# Nanobody design against a DUF3617 domain-containing protein from *Halomonas chromatireducens*

Target sequence: MPFRSLLAATVLMLPLTAVAESPNIVPGQWQFTSTTSVEGDMPIPDQTESHQECIVQGDLDDADFQFLEVEEGCELLEHNVSADGVDYKMVCHADGGQADIDGRMDFLGERVEGSVNIQTDSPMGEMTMNTTIEGERLGDC

Starting nanobody, numbered sequentially along the chain: EVQLVESGGGVVQPGGSLRLSCVASRISFSFYLMAWYRQTPGNQRDWLATINQFGSTGYADSVKGRFTVSRDNAKNTVYLQMNSLRPEDTALYYCRDLIFGYWGQGTLVTVSS

Co-folded model of the target and the binder:
């Protein structure tokens, strides 16, 4: 799972325009671990994934955290981007339901920490998805 | 209205294979987290597999190594490839959107000699 894709778990279709500040991420070999929990009437076991990737400066220079393409039916309520992180809040409507989405990623140099929470209410009842994300630089590629 | 439509079920002999499809209509972000379940008569639906929007997957121990979930985002479709089928895999198979909780109507798989 590419580093940028961890933020796109819920919303992003296409990145565009660059932001003035580079993220506080040191290039290198990184390990990312995410854990997703889903609460509802038919729960699943927690899903934990890990992967490694080599992040080069070009990946960071090409990253566009300022632009979030918002899908039809969604409204971006908050969107804050800095060298130290990204956070956003969004509300989406689908036929018969509403999703409240809260996403965050902290850029900590040789670590990242983040989460995505989705709370939904629909004719099928309430569902909650929570993904926690941790990344750690292991060294040079 | 979000609709999930499963297809591809049928009758197959033990050791055989089937590929199920789940086509979603109307909304794209319901594909962020999709799952397959199955149900035998008199029992609750059992989780089998999960796939997120990036193609990362998880499997129940009972099907790991035999079933493969995949997706085609351009077609709004999730697949379940079922190999090395056993009689205990006989069930009604459902796909589910784990964001809003919608279910499909199910497709029947029968594994019998």
């Amino acid at each position: 799972m590419p580093f940028r894709s961890l933020l796109a778990a819920t919303v992003l279709m296409l990145p565009l325009t660059a932001v003035a500040e580079s993220p506080n991420i040191v290039p290198g070999q990184w390990q990312f671990t995410s854990t997703t929990s889903v609460e509802g009437d038919m729960p699943i076991p927690d899903q934990t994934e890990s992967h490694q990737e080599c992040i080069v400066q070009g990946d960071l220079d090409d990253a566009d955290f300022q632009f979030l393409e918002v899908e039809e039916g969604c409204e971006l309520l908050e969107h804050n981007v800095s060298a130290d992180g990204v956070d956003y809040k969004m509300v989406c409507h689908a036929d018969g339901g509403q999703a409240d989405i809260d996403g965050r990623m902290d850029f900590l140099g040789e670590r990242v920490e983040g989460s995505v929470n989705i709370q939904t209410d629909s004719p099928m009842g309430e569902m909650t998805m929570n993904t926690t994300i941790e990344g750690e630089r292991l060294g040079d590629c | 209205e979000v609709q999930l439509v499963e297809s591809g079920g049928g009758v197959v002999q033990p050791g055989g294979s089937l590929r199920l499809s789940c086509v979603a209509s109307r909304i794209s972000f319901s594909f962020y987290l999709m799952a397959w379940y199955r149900q035998t008569p008199g029992n609750q639906r059992d989780w089998l597999a999960t796939i997120n929007q990036f193609g990362s997957t998880g499997y129940a121990d009972s099907v790991k190594g035999r079933f493969t979930v995949s997706r085609d985002n351009a077609k709004n479709t999730v697949y379940l490839q079922m190999n090395s089928l056993r009689p205990e895999d006989t069930a009604l198979y459902y796909c589910r959107d784990l964001i809003f909780g919608y279910w499909g109507q199910g497709t029947l798989v029968t594994v019998s000699s």

All structures and binding effects described here are predicted by computation, and none is measured.

## The CDR loops

The first variant changes the binder's Phe54 to Leu, Gly58 to Ala, Leu98 to Trp and Phe100 to Ile. Predicted affinity decreases sharply, and no reliable binding mode emerges. The Phe100 ring in CDR3 originally lies against target Ala94, Gly97, Gln98, Ala99 and Thr120. Ile may cover that surface poorly, although any of the mutations could be responsible.

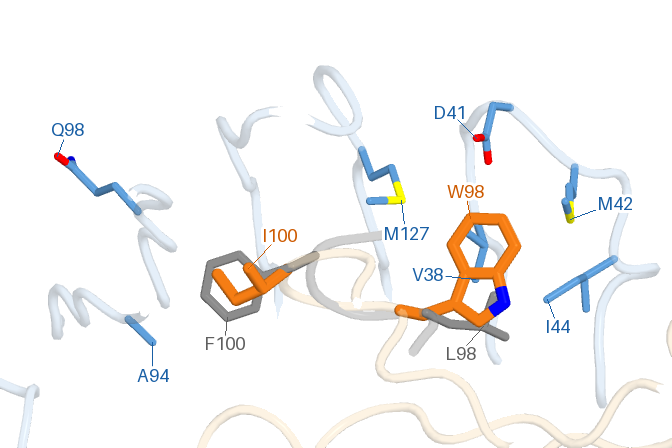
Phe100 to Ile and Leu98 to Trp near target Ile44, Ala94 and Met127, with old side chains gray, new ones orange and target residues blue. Here and below, any dashes link polar atoms that lie close in one sampled model; only those that persist from model to model count as bonds in the text.

With Tyr32 to Phe, Gln53 to Lys, Phe54 to Gly and Leu98 to Glu, predicted affinity decreases steeply and the binder's placement is uncertain. In the starting design, Tyr32 hydrogen-bonds to target Glu71, and Gln53 to the backbone of target Ala8 and Ala9. Phe lacks the necessary hydroxyl, while Glu98 may put a charge beside hydrophobic target residues.

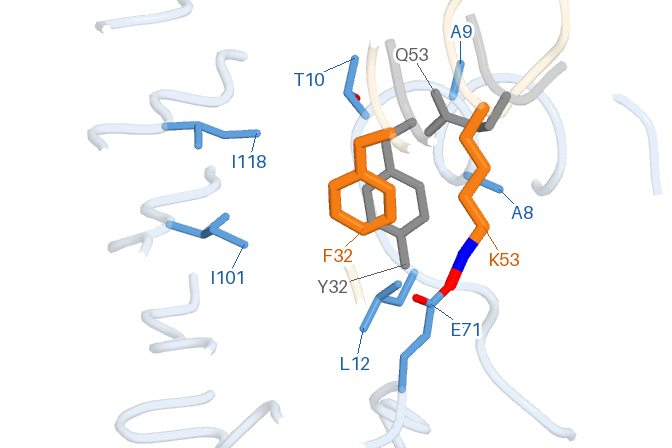
Tyr32 to Phe and Gln53 to Lys with target Ala8, Ala9, Thr10 and Glu71.

Combining Phe29 to Lys, Tyr32 to Asn, Leu33 to Lys and Phe54 to Gly brings a large decrease in predicted affinity. The binder docks differently, with Lys33 forming a salt bridge to target Glu53. The other new residues make no lasting contact, so hydrophobic packing such as that of Phe29 on target Cys74 and Cys92 is gone.

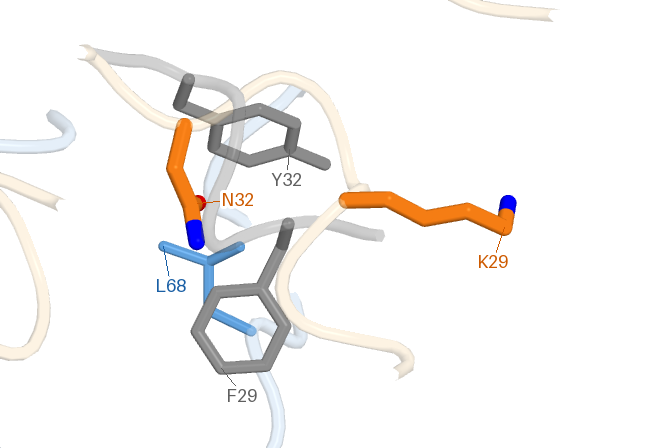
Phe29 to Lys and Tyr32 to Asn with target Leu68, the old binder overlaid on the new pose.

Predicted affinity decreases with Tyr32 to Val, Leu33 to His and Gly101 to Ile. His33 keeps the contact with target Met129, but Val32 loses those with target Thr10 and Glu71. Ile101 adds packing on target Thr120 and Met124 through Met127, yet the binder shifts and its Phe100 leaves Thr120. Bulk in place of glycine may displace CDR3.

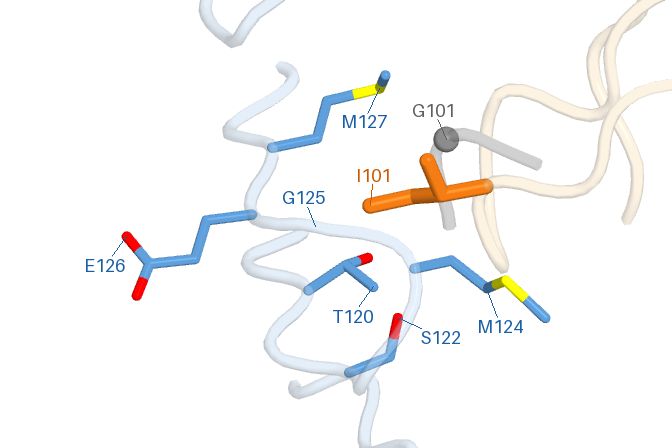
Gly101 to Ile beside target Thr120 and Met124 through Met127.

The next variant carries Phe29 to Asn, Gly58 to Ser, Leu98 to Lys and Gly101 to Leu. Its predicted affinity decreases greatly, with no dependable model of the complex. Asn is a small, polar substitute for a ring resting on the target's cysteines, and Lys98 may be ill-suited near target Val38, Ile44 and Met127.

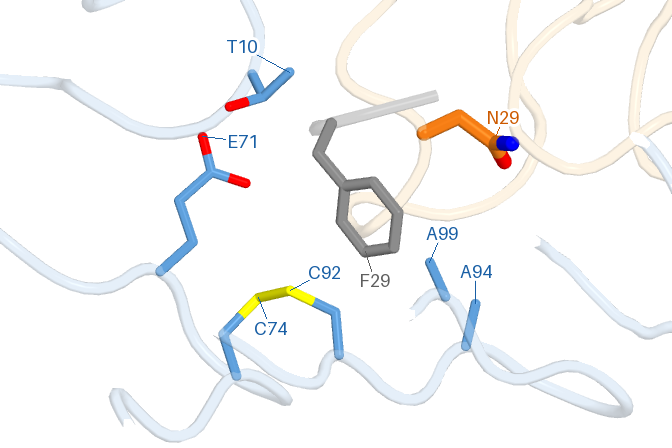
Phe29 to Asn near target Glu71, Cys74 and Cys92, the variant overlaid on the earlier pose.

For Ser28 to Phe, Tyr32 to Ser, Phe54 to Met and Ile99 to Leu, predicted affinity decreases. Leu99 preserves the backbone hydrogen bond to target Thr120, and Phe28 reaches target Cys92 and Ala94. That new packing may not repay the lost hydrogen bonds from binder positions 28 and 32 to target Glu71.

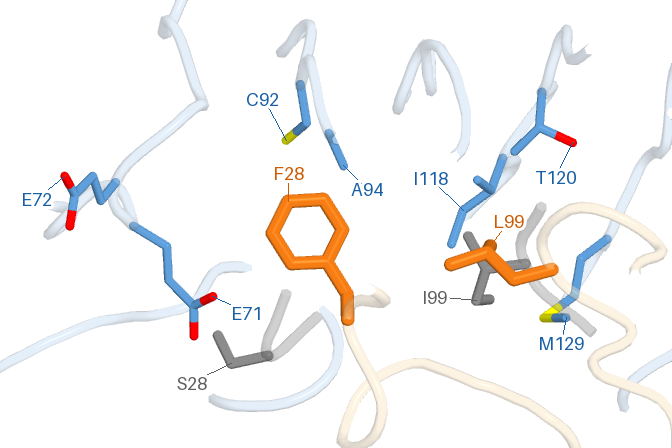
Ile99 to Leu and Ser28 to Phe with target Glu71, Cys92, Ala94 and Thr120.

## CDR3 and the target around Thr120

Changing Ile99 to Phe and Phe100 to Pro decreases predicted affinity severely and leaves the docking unresolved. The original residues make backbone hydrogen bonds to target Thr120 and Ser122, respectively. Proline has no amide hydrogen and constrains the chain, so it may disrupt this pairing as well as removing the aromatic ring.

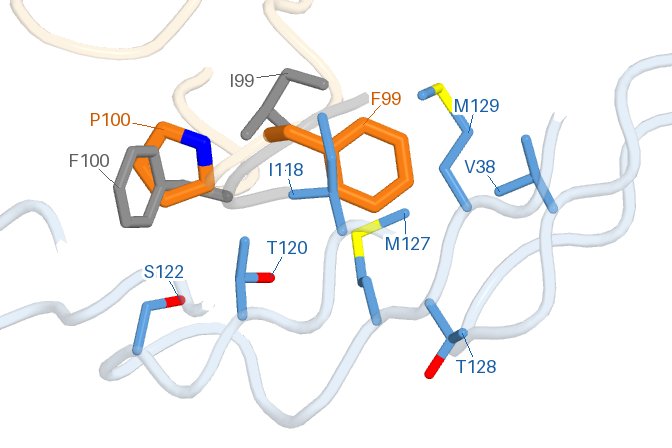
Phe100 to Pro and Ile99 to Phe near target Ile118, Thr120 and Ser122.

## CDR1, CDR2 and the target from Gln47 to Glu49

Ser56 to Trp with Leu98 to Met gives a decrease in predicted affinity. Trp56 rests against target Met1, Leu6 and Glu49 but gives up serine's hydrogen bond to Glu49. Met98, like leucine, only grazes the target. The exposed carboxylate may prefer a small polar partner.

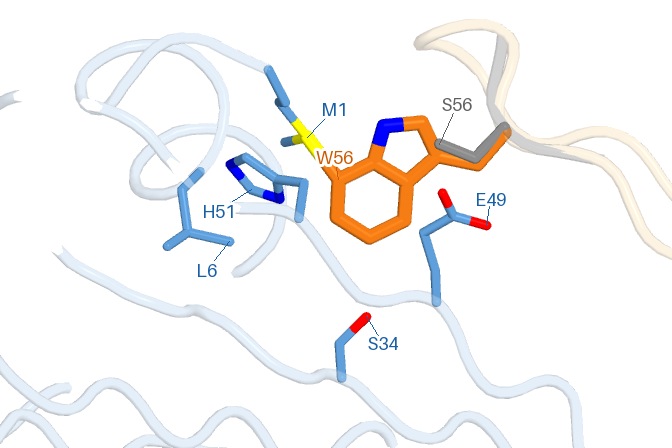
Ser56 to Trp with target Met1, Leu6 and Glu49.

With Tyr32 to Trp and Gly58 to Asn, predicted affinity increases. Trp32 holds no persistent contact. Where glycine only brushed target Gln47, however, Asn58 lies against it and hydrogen-bonds to the backbone of target Thr48. This makes Asn58 the likelier contributor, though it is not tested alone. Both mutations carry forward into the best design so far.

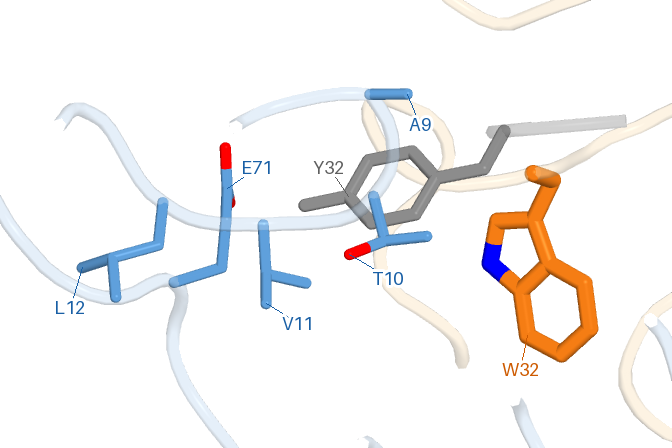
Tyr32 to Trp near target Ala9, Thr10 and Glu71.

On that background, Trp32 to Tyr, Leu33 to Trp and Phe54 to Tyr increase predicted affinity. Tyr32 settles against target Ala9 and Thr10, and Tyr54 adds a hydrogen bond to the target's Ala8 backbone. Trp33 spans target Thr36, Gln47 and Met129, plausibly filling space that leucine left open. This variant becomes the best design so far.

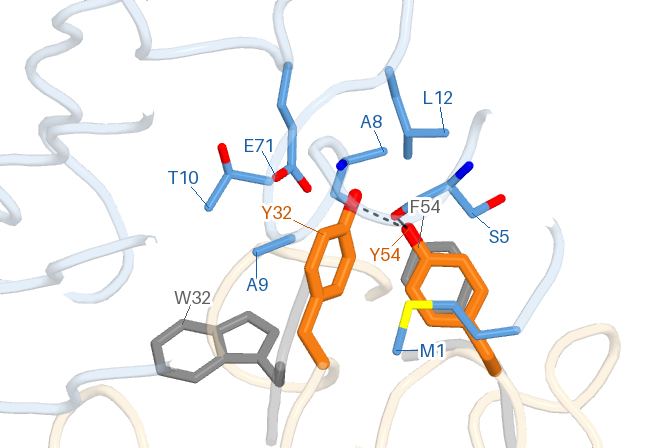
Phe54 to Tyr and Trp32 to Tyr with target Met1, Ser5, Ala8, Ala9 and Thr10.

## CDR1, CDR3 and the target around Asp95

Predicted affinity decreases for Ser30 to His, Ser56 to Asn, Ile99 to Pro and Phe100 to Ile. Asn56 still hydrogen-bonds to target Glu49, but His30 loses the bond to target Asp95. The binder shifts, the CDR3 backbone bonds to target Thr120 and Ser122 disappear, and Ile100 touches only target Cys92. Losing this anchor probably matters most.

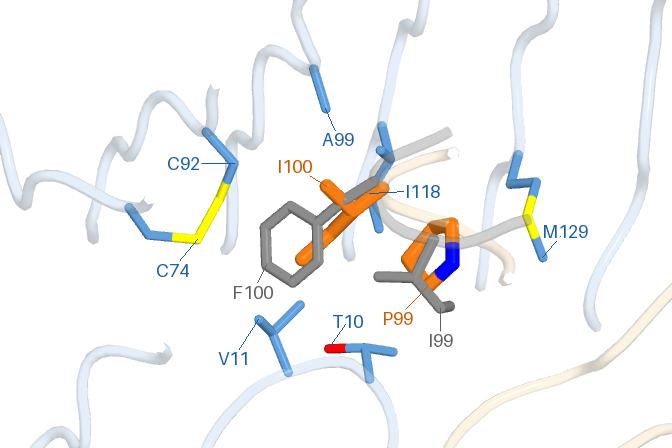
Phe100 to Ile and Ile99 to Pro near target Cys92, Ile118 and Met129, the old binder overlaid on the new pose.

A variant with Tyr32 to Ser, Leu98 to Asn, Ile99 to Phe and Gly101 to Ile shows a large decrease in predicted affinity. Phe99 and Ile101 both touch more of the target, but the pose moves. Ser32 makes no stable contact, and binder Phe29 leaves target Ala99 and Ile101. The enlarged CDR3 may be crowding CDR1 out.

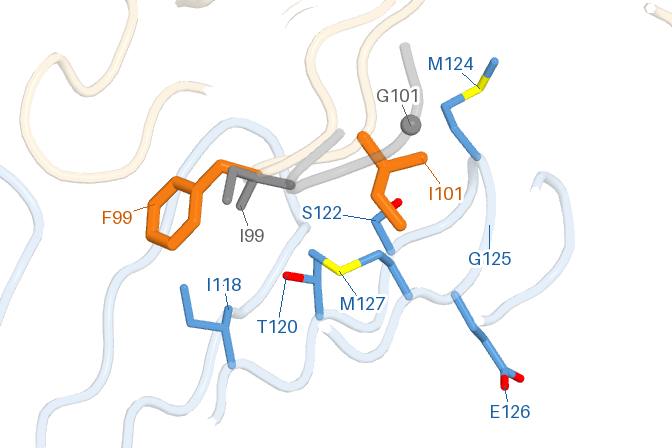
Ile99 to Phe and Gly101 to Ile with target Ile118, Thr120 and Met124 through Met127.

Ser30 to Arg with Phe31 to Ile leaves predicted affinity essentially unchanged. Ile31 gains a contact with target Glu71, while Arg30 loses serine's hydrogen bond to target Asp95 and finds no regular partner. The effects may cancel, and the pair is not kept at this step.

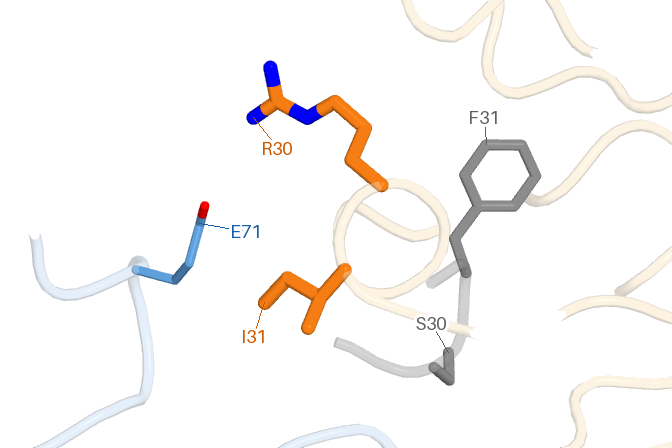
Ser30 to Arg and Phe31 to Ile near target Glu71, the old binder overlaid on the new pose.

Together, Ser28 to Gly, Arg96 to Lys, Leu98 to Ser and Phe100 to Val decrease predicted affinity sharply, and no trustworthy pose is found. Gly28 cannot supply serine's side-chain bond to target Asp95, and Val100 offers much less surface than Phe. Lys96 keeps the charge but may not reproduce arginine's salt bridge to target Asp41.

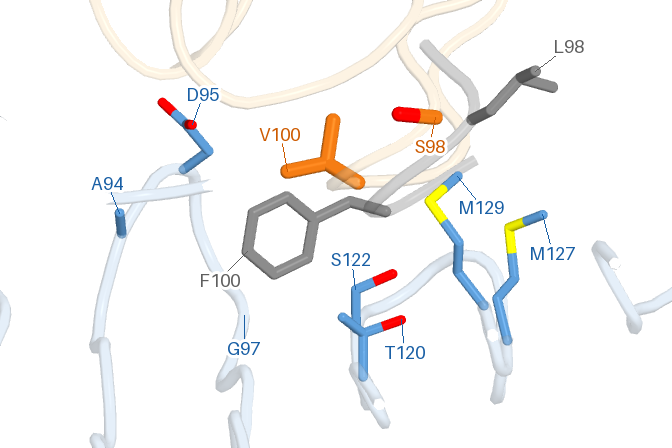
Phe100 to Val and Leu98 to Ser near target Asp95, Thr120 and Met127, the variant overlaid on the earlier pose.

Predicted affinity increases with Arg26 to Leu, Ser30 to Arg, Phe31 to Ile and Tyr54 to Ser. Leu26 lies against target Asp95, which now hydrogen-bonds to binder Tyr32 and the Ile27 backbone. Arg30 forms a salt bridge with target Glu71, which Ile31 also touches. Ser54 trades the target's N-terminal segment for a hydrogen bond to target Glu49. Since Arg30 and Ile31 were neutral as a pair, the gain appears to need Leu26, Ser54 or both. All are retained in the best design so far.

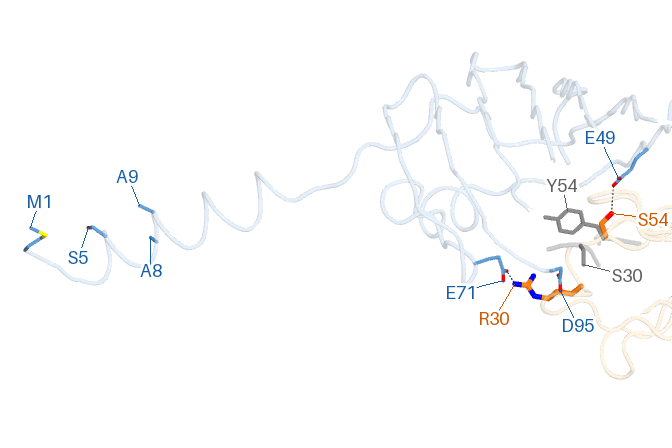
Tyr54 to Ser and Ser30 to Arg with target Met1, Ala8, Glu49, Glu71 and Asp95.

With Phe100 to Tyr and Gly101 to Leu, predicted affinity decreases greatly. Tyr100 keeps the backbone bond to target Ser122, but its ring moves to target Cys92, His93 and Ala94. Leu101 lies along target Met124 through Met127. The binder shifts, and its Leu26 and Ile27 lose contacts with target Asp95, suggesting that added CDR3 bulk disturbs CDR1.

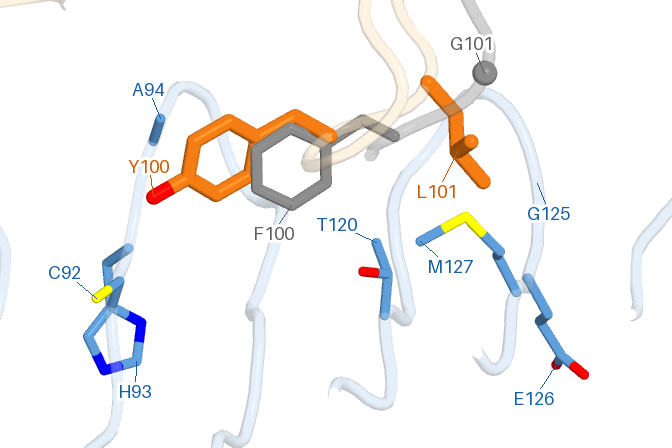
Phe100 to Tyr and Gly101 to Leu with target Cys92 through Ala94, Thr120 and Met127.

## The whole interface

The best design overall differs from the start by Arg26 to Leu, Ser30 to Arg, Phe31 to Ile, Leu33 to Trp, Phe54 to Ser and Gly58 to Asn. Its predicted affinity is much higher, and its interface is modelled with confidence.

Final sequence: EVQLVESGGGVVQPGGSLRLSCVASLISFRIYWMAWYRQTPGNQRDWLATINQSGSTNYADSVKGRFTVSRDNAKNTVYLQMNSLRPEDTALYYCRDLIFGYWGQGTLVTVSS

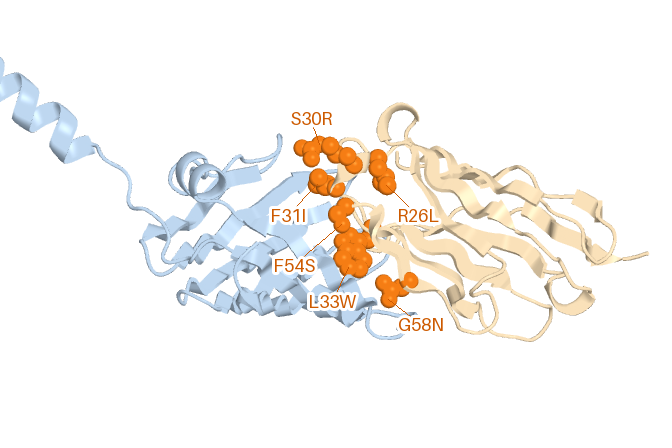
The final complex, with the target pale blue, the binder pale orange and side chains that differ from the start as orange spheres.

The predictions favor keeping the binder's CDR3 intact: Arg96 paired with target Asp41, and hydrophobic Ile99 and aromatic Phe100 backbone-bonded to target Thr120 and Ser122. In CDR2 they favor small polar residues, with Ser54 and Ser56 facing target Glu49 and Asn58 reaching target Gln47 and Thr48. In CDR1 they favor a large ring at 33 over target Met129, positive Arg30 beside target Glu71, and Leu26, Ile27 and Tyr32 around target Asp95. Framework Tyr37, Trp47 and Trp103 cover the target's hydrophobic Met42, Ile44 and Pro45.

The predictions argue against polar replacements for binder Phe29, bulk at Gly101, and substitutions at Leu98, Ile99 or Phe100. Every variant with such a change loses predicted affinity, even when it adds packing, although these mutations always come with others and their individual costs remain uncertain.